User: What chemical problem does this site pose? The target is a bacterial type II toxin-antitoxin system toxin of the RelE/ParE family, and the binder is a 77-residue minibinder.

Target: MVFIESSRFSDRRRRYLDDDAFRSLQNLILMHPEQGRLIRGGRGLRKIRFAPSGRGKSGAFRVIYYLAVGESIIYLLDLYSKSDKDDLTPDEIKALAALIKP

Starting binder: MAERAKRLVKRIKELIEKYKTSKDKGKVIRLILRAAVKLLKLAKKYRGDPEVQRAFEEGKAVLRKFFKEQGQTITFK

Backbone model:
């Protein structure tokens, strides 16, 4: 599996996830790449909840990703704390989808 | 198998050059990524072949540099 991180995702994961937590996120997605819920109007974008193993954070992160079906490629597009944000706005969804341009 | 891996690295480099002048940059990115996936699959299948592994390391370095220039990070699992 090939993972592509957007700059926004990379910046946020460096702030919120250590290396072990990020490996756990990658492994979670690898186990069942289609498990993330499809976002309405998201043009194939998926949302998955991620709780780092260990302490200090309730399982509050949302990860936005795109699975290129049949391509073995996952685009990691955004990461945010559930306590900071409930859902993406339609404009935010549109902007993230534009990064894929399949 | 080593030769197939070397050809994939060469194709990745050629596609990266094509990207610079392409009118449809998204299409070229998809071709680069398809070649990257093929190279990864060869490296996994032929873990015991040092020539395949060297080609894979070279391909990874080339791909990492290219995607970093686009503000992105590529990882192979």
């Amino acid at each position: 599996m090939v993972f592509i991180e957007s700059s926004r995702f990379s910046d946020r994961r460096r702030r919120y996830l250590d290396d072990d937590a990020f490996r756990s996120l990658q492994n979670l997605i690898l186990m069942h790449p289609e498990q993330g819920r499809l976002i309405r109007g998201g043009r194939g974008l998926r949302k998955i909840r991620f709780a780092p193993s260990g302490r200090g954070k309730s399982g509050a992160f949302r990860v936005i990703y795109y699975l290129a079906v049949g391509e073995s490629i996952i685009y990691l597009l955004d990461l945010y704390s559930k306590s900071d944000k409930d859902d993406l706005t339609p404009d935010e969804i549109k902007a993230l989808a534009a990064l894929i341009k399949p | 198998m080593a030769e197939r891996a070397k050809r994939l690295v060469k194709r990745i480099k050629e596609l990266i050059e094509k990207y610079k002048t392409s009118k449809d940059k998204g299409k070229v990115i998809r071709l680069i990524l398809r070649a990257a996936v093929k190279l990864l699959k060869l490296a996994k299948k032929y873990r015991g072949d040092p020539e395949v592994q060297r080609a894979f390391e070279e391909g990874k370095a080339v791909l990492r540099k290219f995607f970093k220039e686009q503000g992105q990070t590529i990882t192979f699992k």

Expert: The site offers a strand edge, with backbone groups available for hydrogen bonding, amid both greasy and polar side chains. A binder has to satisfy the one while fitting the others. The starting design lays its terminal strand along the target's first strand, with helices alongside. All structures and binding outcomes here are computed, not measured.

User: The binder's Phe67, in its third helix, rests against the target's Ile4. Does Phe67Tyr hurt or help?

Expert: Neither, by prediction, so the starting design stays. Tyrosine keeps the contact, suggesting that either ring serves. Elsewhere, the binder's Arg30 loses its hydrogen bonds to the target's tail, and its Val37 loses touch with the target's Val2.

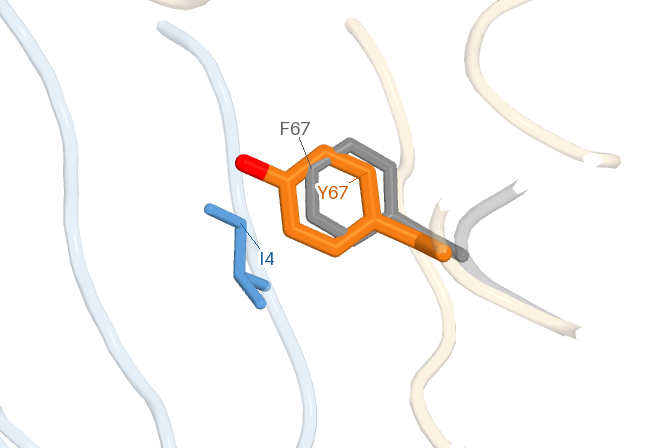
Phe67Tyr beside the target's Ile4, with the old side chain gray, the new one orange and target residues blue. Each close-up shows one of several predicted models, with close polar atoms joined by dashes; the text goes by what most predictions agree on, which may be fewer bonds.

User: The binder's helical Arg34 forms a salt bridge with the target's Glu71. On the binder's strand, Ile74 touches the target's Val2 and Ile4, and Phe76 touches Val2. Does combining Arg34His, Ile74Met and Phe76Leu enhance affinity?

Expert: No, predicted affinity is diminished. No reliable bound arrangement emerges, so the loss cannot be traced to any one substitution.

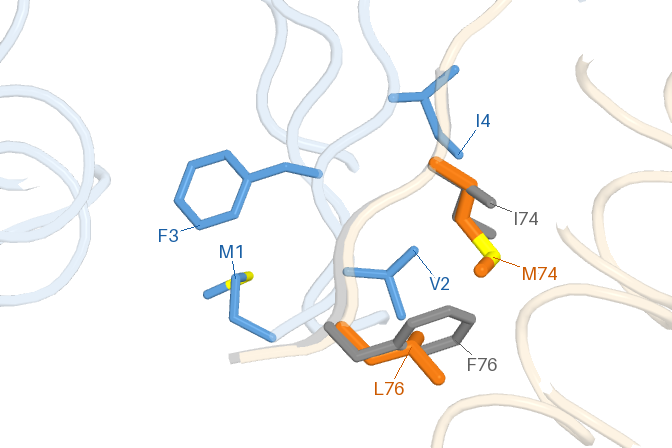
Ile74Met and Phe76Leu with the target's Met1, Val2, Phe3 and Ile4.

User: What is the expected outcome of Phe76Trp alone, enlarging the ring that meets the target's Val2?

Expert: Probably diminished binding. Tryptophan only grazes the target's Met1 and Val2, and the binder's Arg30 again loses its hydrogen bonds. The larger ring may not fit where phenylalanine sits.

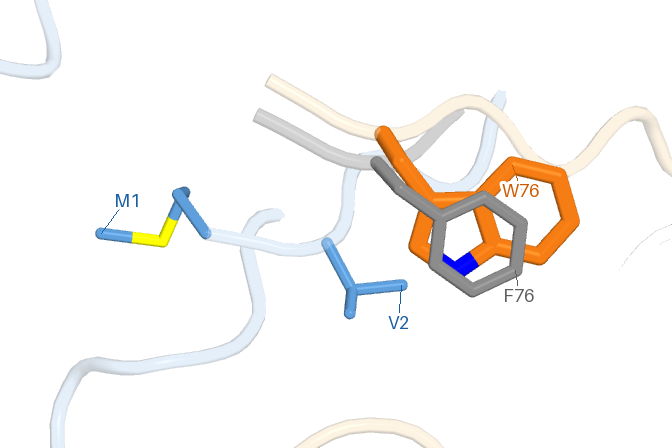
Phe76Trp near the target's Met1 and Val2.

User: What does Phe76Val do, putting a small side chain at that same Val2 contact?

Expert: It greatly weakens predicted binding, and the binder cannot be placed with confidence. Since larger and smaller replacements both lose, phenylalanine's particular size and shape probably matter.

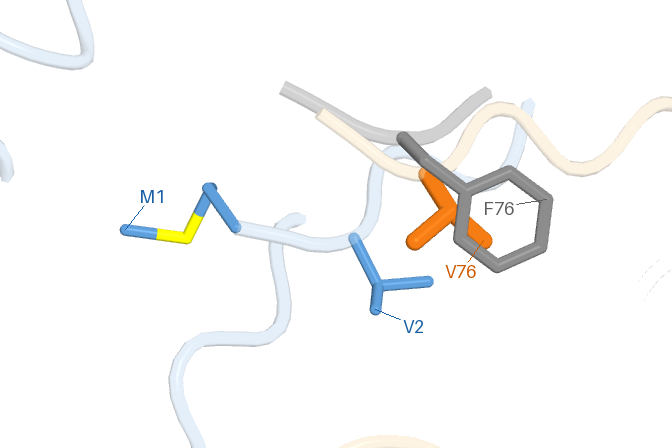
Phe76Val near the target's Met1 and Val2.

User: Lys77 ends the binder's strand. It pairs backbones with the target's Met1, touches Phe3 and Leu30, and hydrogen-bonds to Gln26. Is Lys77Arg worse at binding?

Expert: No, it is predicted to be better, and becomes the best design so far. Arginine keeps those contacts and adds a hydrogen bond to the target's Asn27. Its longer reach and branched tip likely suit these helix amides, despite lying against the target's like-charged Arg23. The binder's Arg30 lets go of the target's tail, so that contact appears dispensable.

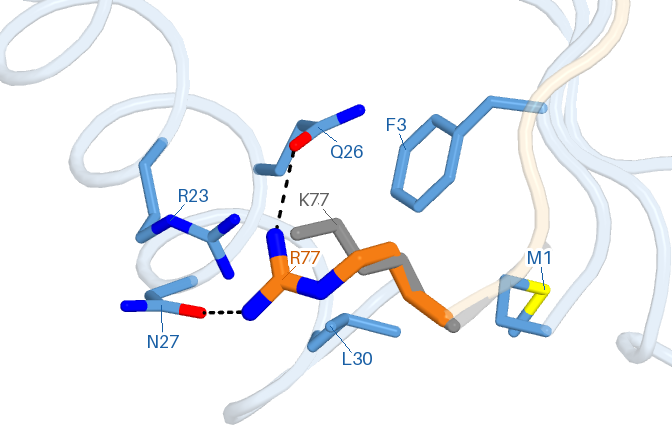
Lys77Arg among the target's Met1, Phe3, Arg23, Gln26, Asn27 and Leu30.

User: Gln70, in the binder's third helix, has no lasting contact with the target. Does Gln70Glu hurt or help?

Expert: Neither, in the predictions, and it is not kept. Glutamate also stays clear of the target, so its charge presumably has little to act on.

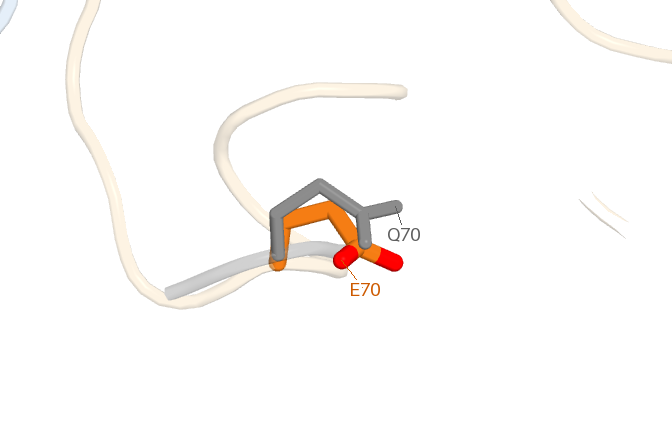
Gln70Glu, with no target residue close enough to be drawn.

User: The binder's Arg64, in that helix, also sits away from the target. Does Arg64His enhance affinity?

Expert: No, computed affinity is comparable, so arginine stays. Histidine finds no partner on the target either, which probably explains the indifference.

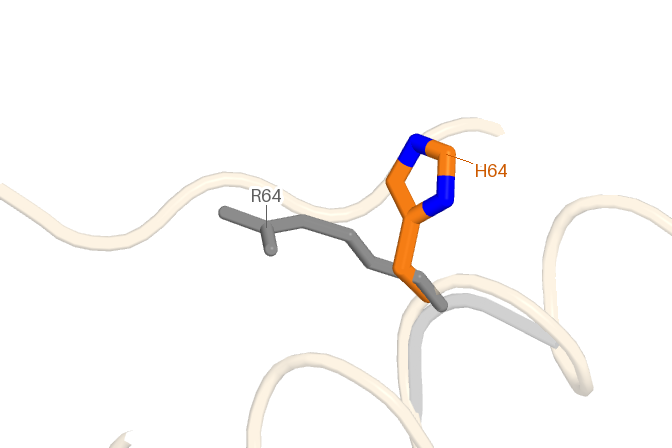
Arg64His, with no target residue near enough to show.

User: Leu33, in the binder's second helix, nestles against the target's Ile4 and Ile73. What is the expected outcome of Leu33Met?

Expert: Probably diminished binding. Methionine keeps both contacts and reaches the target's Val2, but the binder's Val37 loses the target's Val2 and Ser72. The longer chain may disturb how the helix sits.

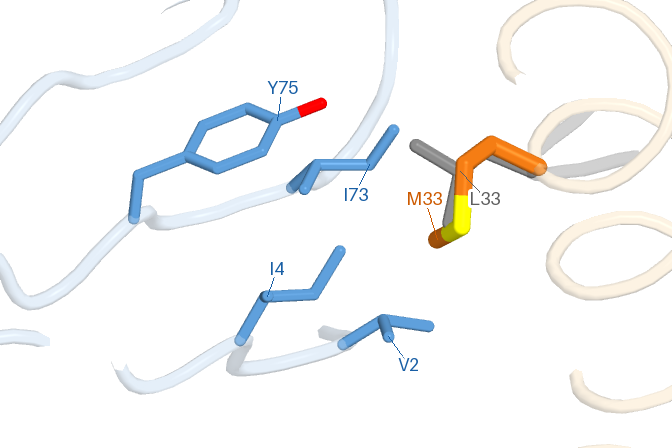
Leu33Met with the target's Val2, Ile4, Ile73 and Tyr75.

User: What does Leu33Tyr do at that same spot between the target's isoleucines?

Expert: It sharply weakens modelled binding. Tyrosine touches both and also the target's Tyr75, so the contacts alone don't explain the drop. Taken with methionine, it suggests that this space favors leucine's compact shape.

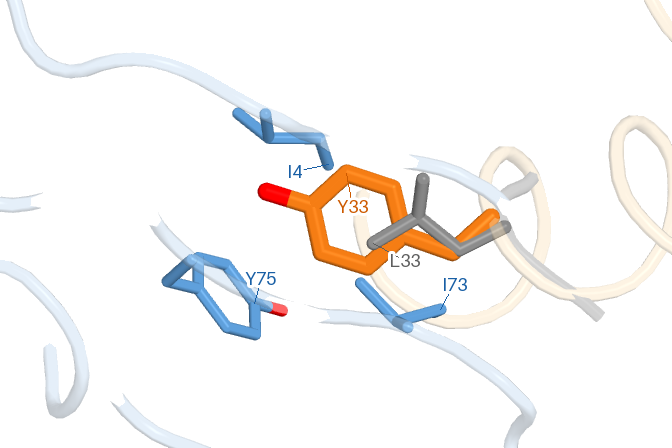
Leu33Tyr with the target's Ile4, Ile73 and Tyr75.

User: One turn along, the binder's Val37 sits against the target's Val2, Ser72 and Ile73. Is Val37Glu worse at binding?

Expert: Yes, it is predicted to be far worse. Glutamate hydrogen-bonds to the target's Ser72 but gives up the nonpolar contacts. A charge is likely costly on this greasy patch, especially near the target's Glu71.

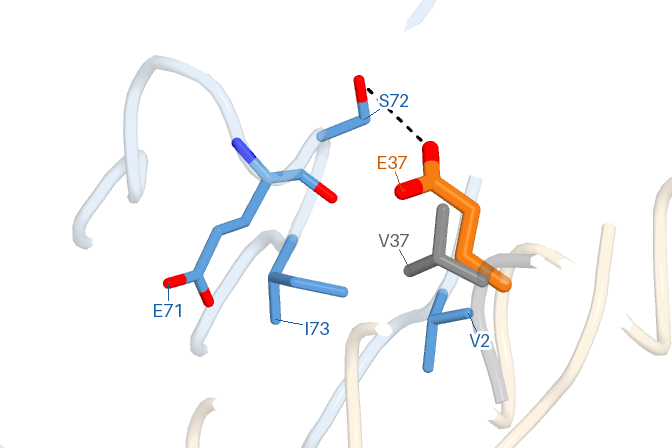
Val37Glu with the target's Val2, Glu71, Ser72 and Ile73.

User: On the binder's strand, Thr73 pairs with the target's Glu5, Ile74 covers its Val2 and Ile4, and Arg77 bonds to its Met1, Gln26 and Asn27. Do Thr73Ile, Ile74Tyr and Arg77Ile together hurt or help?

Expert: They are predicted to hurt badly, leaving no trustworthy bound structure. Isoleucine cannot make arginine's side-chain hydrogen bonds, but any of the substitutions could be responsible.

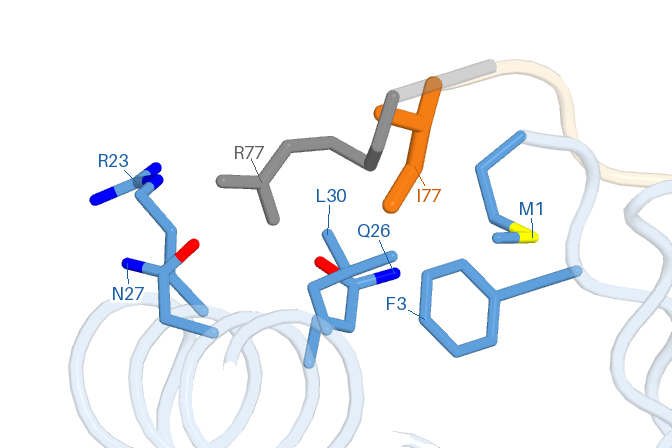
Arg77Ile with the target's Met1, Phe3, Arg23, Gln26, Asn27 and Leu30.

User: In the binder's second helix, Leu40 touches the target's Met1 and Lys41 brushes its Ser72. The binder's Thr73 still pairs with the target's Glu5. Do Leu40Asn, Lys41Glu and Thr73Asn together enhance affinity?

Expert: Yes, predicted affinity is enhanced, and all three carry forward in the best design so far. Asn40 hydrogen-bonds to the backbone of the target's Met1, while Glu41 still just skims Ser72. Asn73 keeps the Glu5 pairing and adds a hydrogen bond to the target's Ser10. Polar anchors at both ends of the target's strand may explain the gain, though the credit cannot be divided.

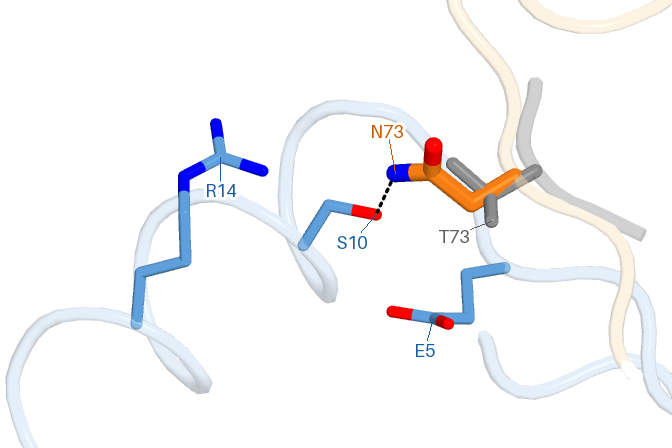
Thr73Asn with the target's Glu5, Ser10 and Arg14.

User: The binder's Val37 meets the target's Val2, Ser72 and Ile73, its loop residue Gln72 meets Ile4, and its Ile74 meets Val2 and Ile4. What is expected from Val37Pro, Gln72Tyr and Ile74Val together?

Expert: Probably unchanged binding, so none is kept. Proline retains valine's contacts, and tyrosine adds the target's Ser6 and a hydrogen bond to its Leu99 backbone. The binder also gains contact with the target's tail. However, Val74 only skims the target's strand, and the binder's Leu33 and Phe67 lose Ile4. Gains and losses may cancel.

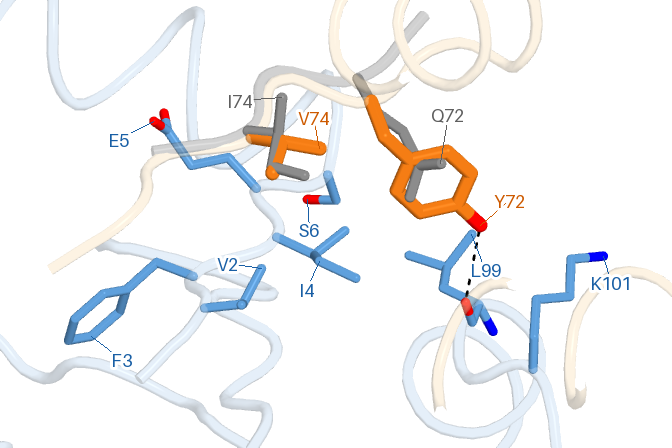
Gln72Tyr and Ile74Val with the target's Val2 through Ser6, Leu99 and Lys101.

User: The binder's Asn40 now hydrogen-bonds to the target's Met1 backbone. What does Asn40Ser do?

Expert: It weakens predicted binding. Serine holds no consistent contact and is probably too short to reach. That supports a role for asparagine's hydrogen bond.

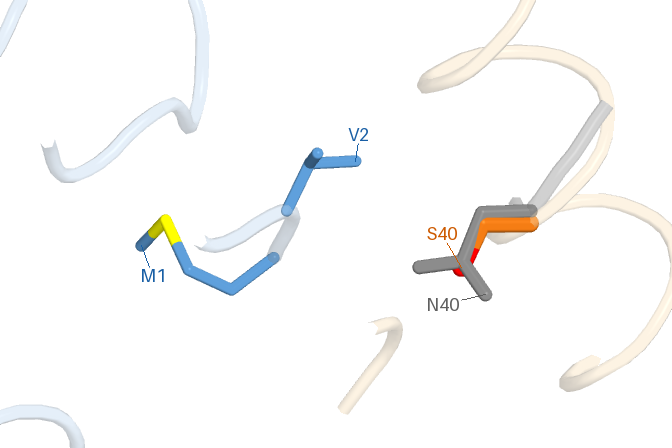
Asn40Ser near the target's Met1 and Val2.

User: The binder's helical Ala36 grazes the target's Val2, its Gln72 touches Ile4, and its Thr75 pairs backbones with Phe3. Is a variant with Ala36Val, Gln72Arg and Thr75Met worse at binding?

Expert: Yes, it is computed to be worse. Val36 presses on the target's Val2, Arg72 keeps Ile4 and bonds to the Leu99 backbone, and Met75 keeps its pairing and reaches Phe22. Yet the binder's Leu33 and Val37 lose the target's Ile4 and Val2, respectively. Added bulk may displace existing contacts, though this variant cannot say which substitution does so.

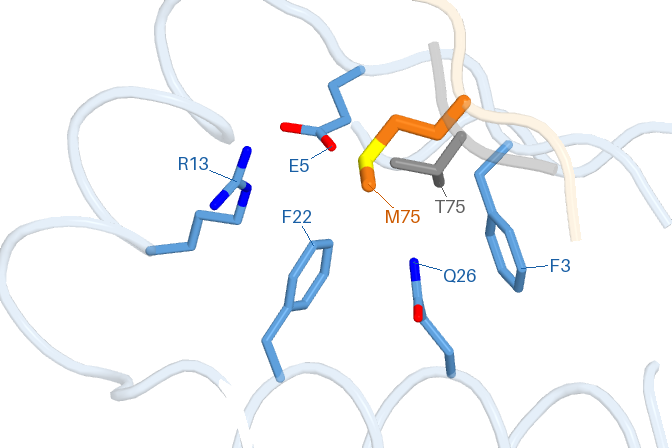
Thr75Met with the target's Phe3, Glu5, Arg13, Phe22 and Gln26.

User: In the binder's second helix, Arg30 now has no regular partner, Ala36 grazes the target's Val2, and Val37 touches its Val2, Ser72 and Ile73. Do Arg30Lys, Ala36Leu and Val37Thr together hurt or help?

Expert: They hurt greatly, by prediction. Lys30 stays unengaged and Leu36 meets the target's Val2, but Thr37 only brushes its Val69, Ser72 and Ile73. The binder's Leu33 trades the target's Ile4 for Val69, and its Arg77 loses the target's Leu30. The helix seems to shift, perhaps through bulk at 36, polarity at 37, or both.

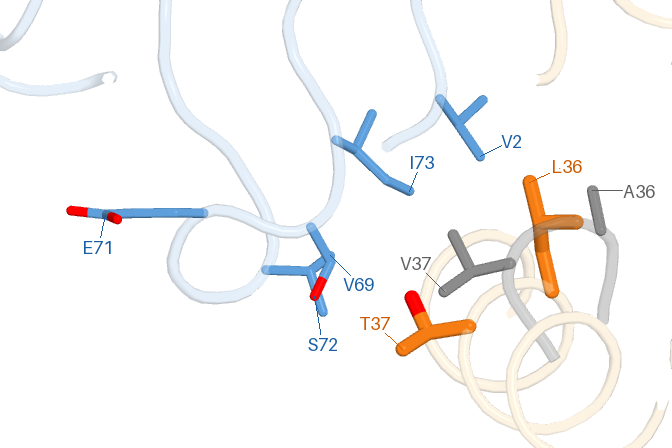
Val37Thr and Ala36Leu with the target's Val2, Val69, Glu71, Ser72 and Ile73.

User: The binder's Ile74 lies across the target's Val2 and Ile4. Does Ile74Lys enhance affinity?

Expert: No, predicted affinity is greatly diminished, with no dependable placement of the binder. Lysine would bring a charge among nonpolar side chains, which plausibly disrupts the strand pairing.

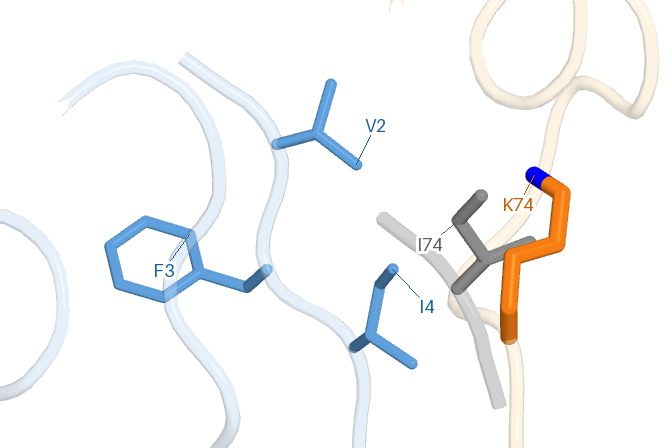
Ile74Lys with the target's Val2, Phe3 and Ile4.

User: The binder's Gln72, just before its strand, touches the target's Ile4. What is the expected outcome of Gln72Arg alone?

Expert: Probably improved binding, making this the best design so far. Arginine keeps the target's Ile4, adds Ser6 and Ser7, and hydrogen-bonds to the Glu5 backbone. The binder's Asn73 gains a backbone hydrogen bond to the target's Ser10, while its Gly71 loses one to Ser7. Arginine's long stem and polar tip seem suited to this boundary between greasy and polar surface. The earlier loss with Gln72Arg therefore points to Ala36Val, Thr75Met or the combination.

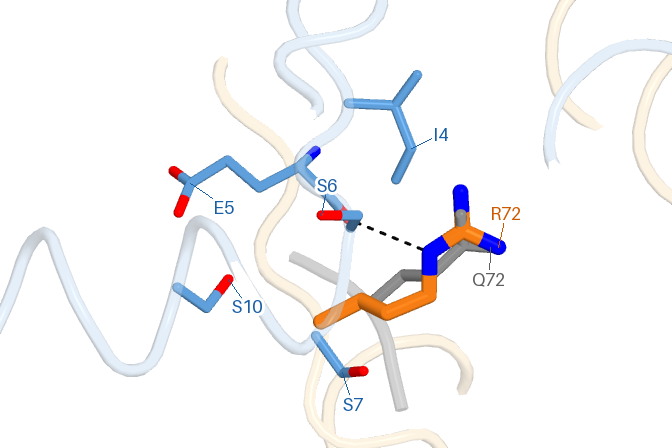
Gln72Arg with the target's Ile4, Glu5, Ser6, Ser7 and Ser10.

User: Which design is best overall?

Expert: The one carrying Leu40Asn, Lys41Glu, Gln72Arg, Thr73Asn and Lys77Arg. It is predicted to bind far better than the start, with a confidently modelled interface.

Final binder: MAERAKRLVKRIKELIEKYKTSKDKGKVIRLILRAAVKLNELAKKYRGDPEVQRAFEEGKAVLRKFFKEQGRNITFR

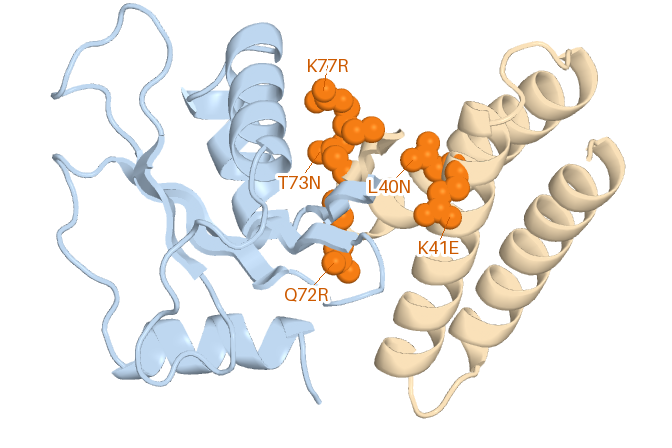
The whole final complex, with the target pale blue, the binder pale orange and side chains that differ from the start as orange spheres.

User: What does this target want from a binder?

Expert: The predictions favor a strand whose positions 73, 75 and 77 pair with the backbones of the target's Glu5, Phe3 and Met1. Beside it, the target's Val2, Ile4 and Ile73 want closely fitted nonpolar partners, supplied by the binder's Leu33, Val37 and Ile74, with an aromatic ring at 67.

Around that core, they favor polar side chains with enough reach: Arg77 for the target's Gln26 and Asn27, Arg72 for its Glu5 backbone, and possibly Asn73 for its Ser10. They also prefer asparagine to serine at binder position 40 and phenylalanine at 76, although neither shows a clear contact in the final model.

They disfavor glutamate at binder position 37, lysine at 74, longer or bulkier side chains at 33, and resizing Phe76. Enlarging Ala36 is suspect, but appears only in combinations. Above all, they favor new contacts that leave the nonpolar core undisturbed.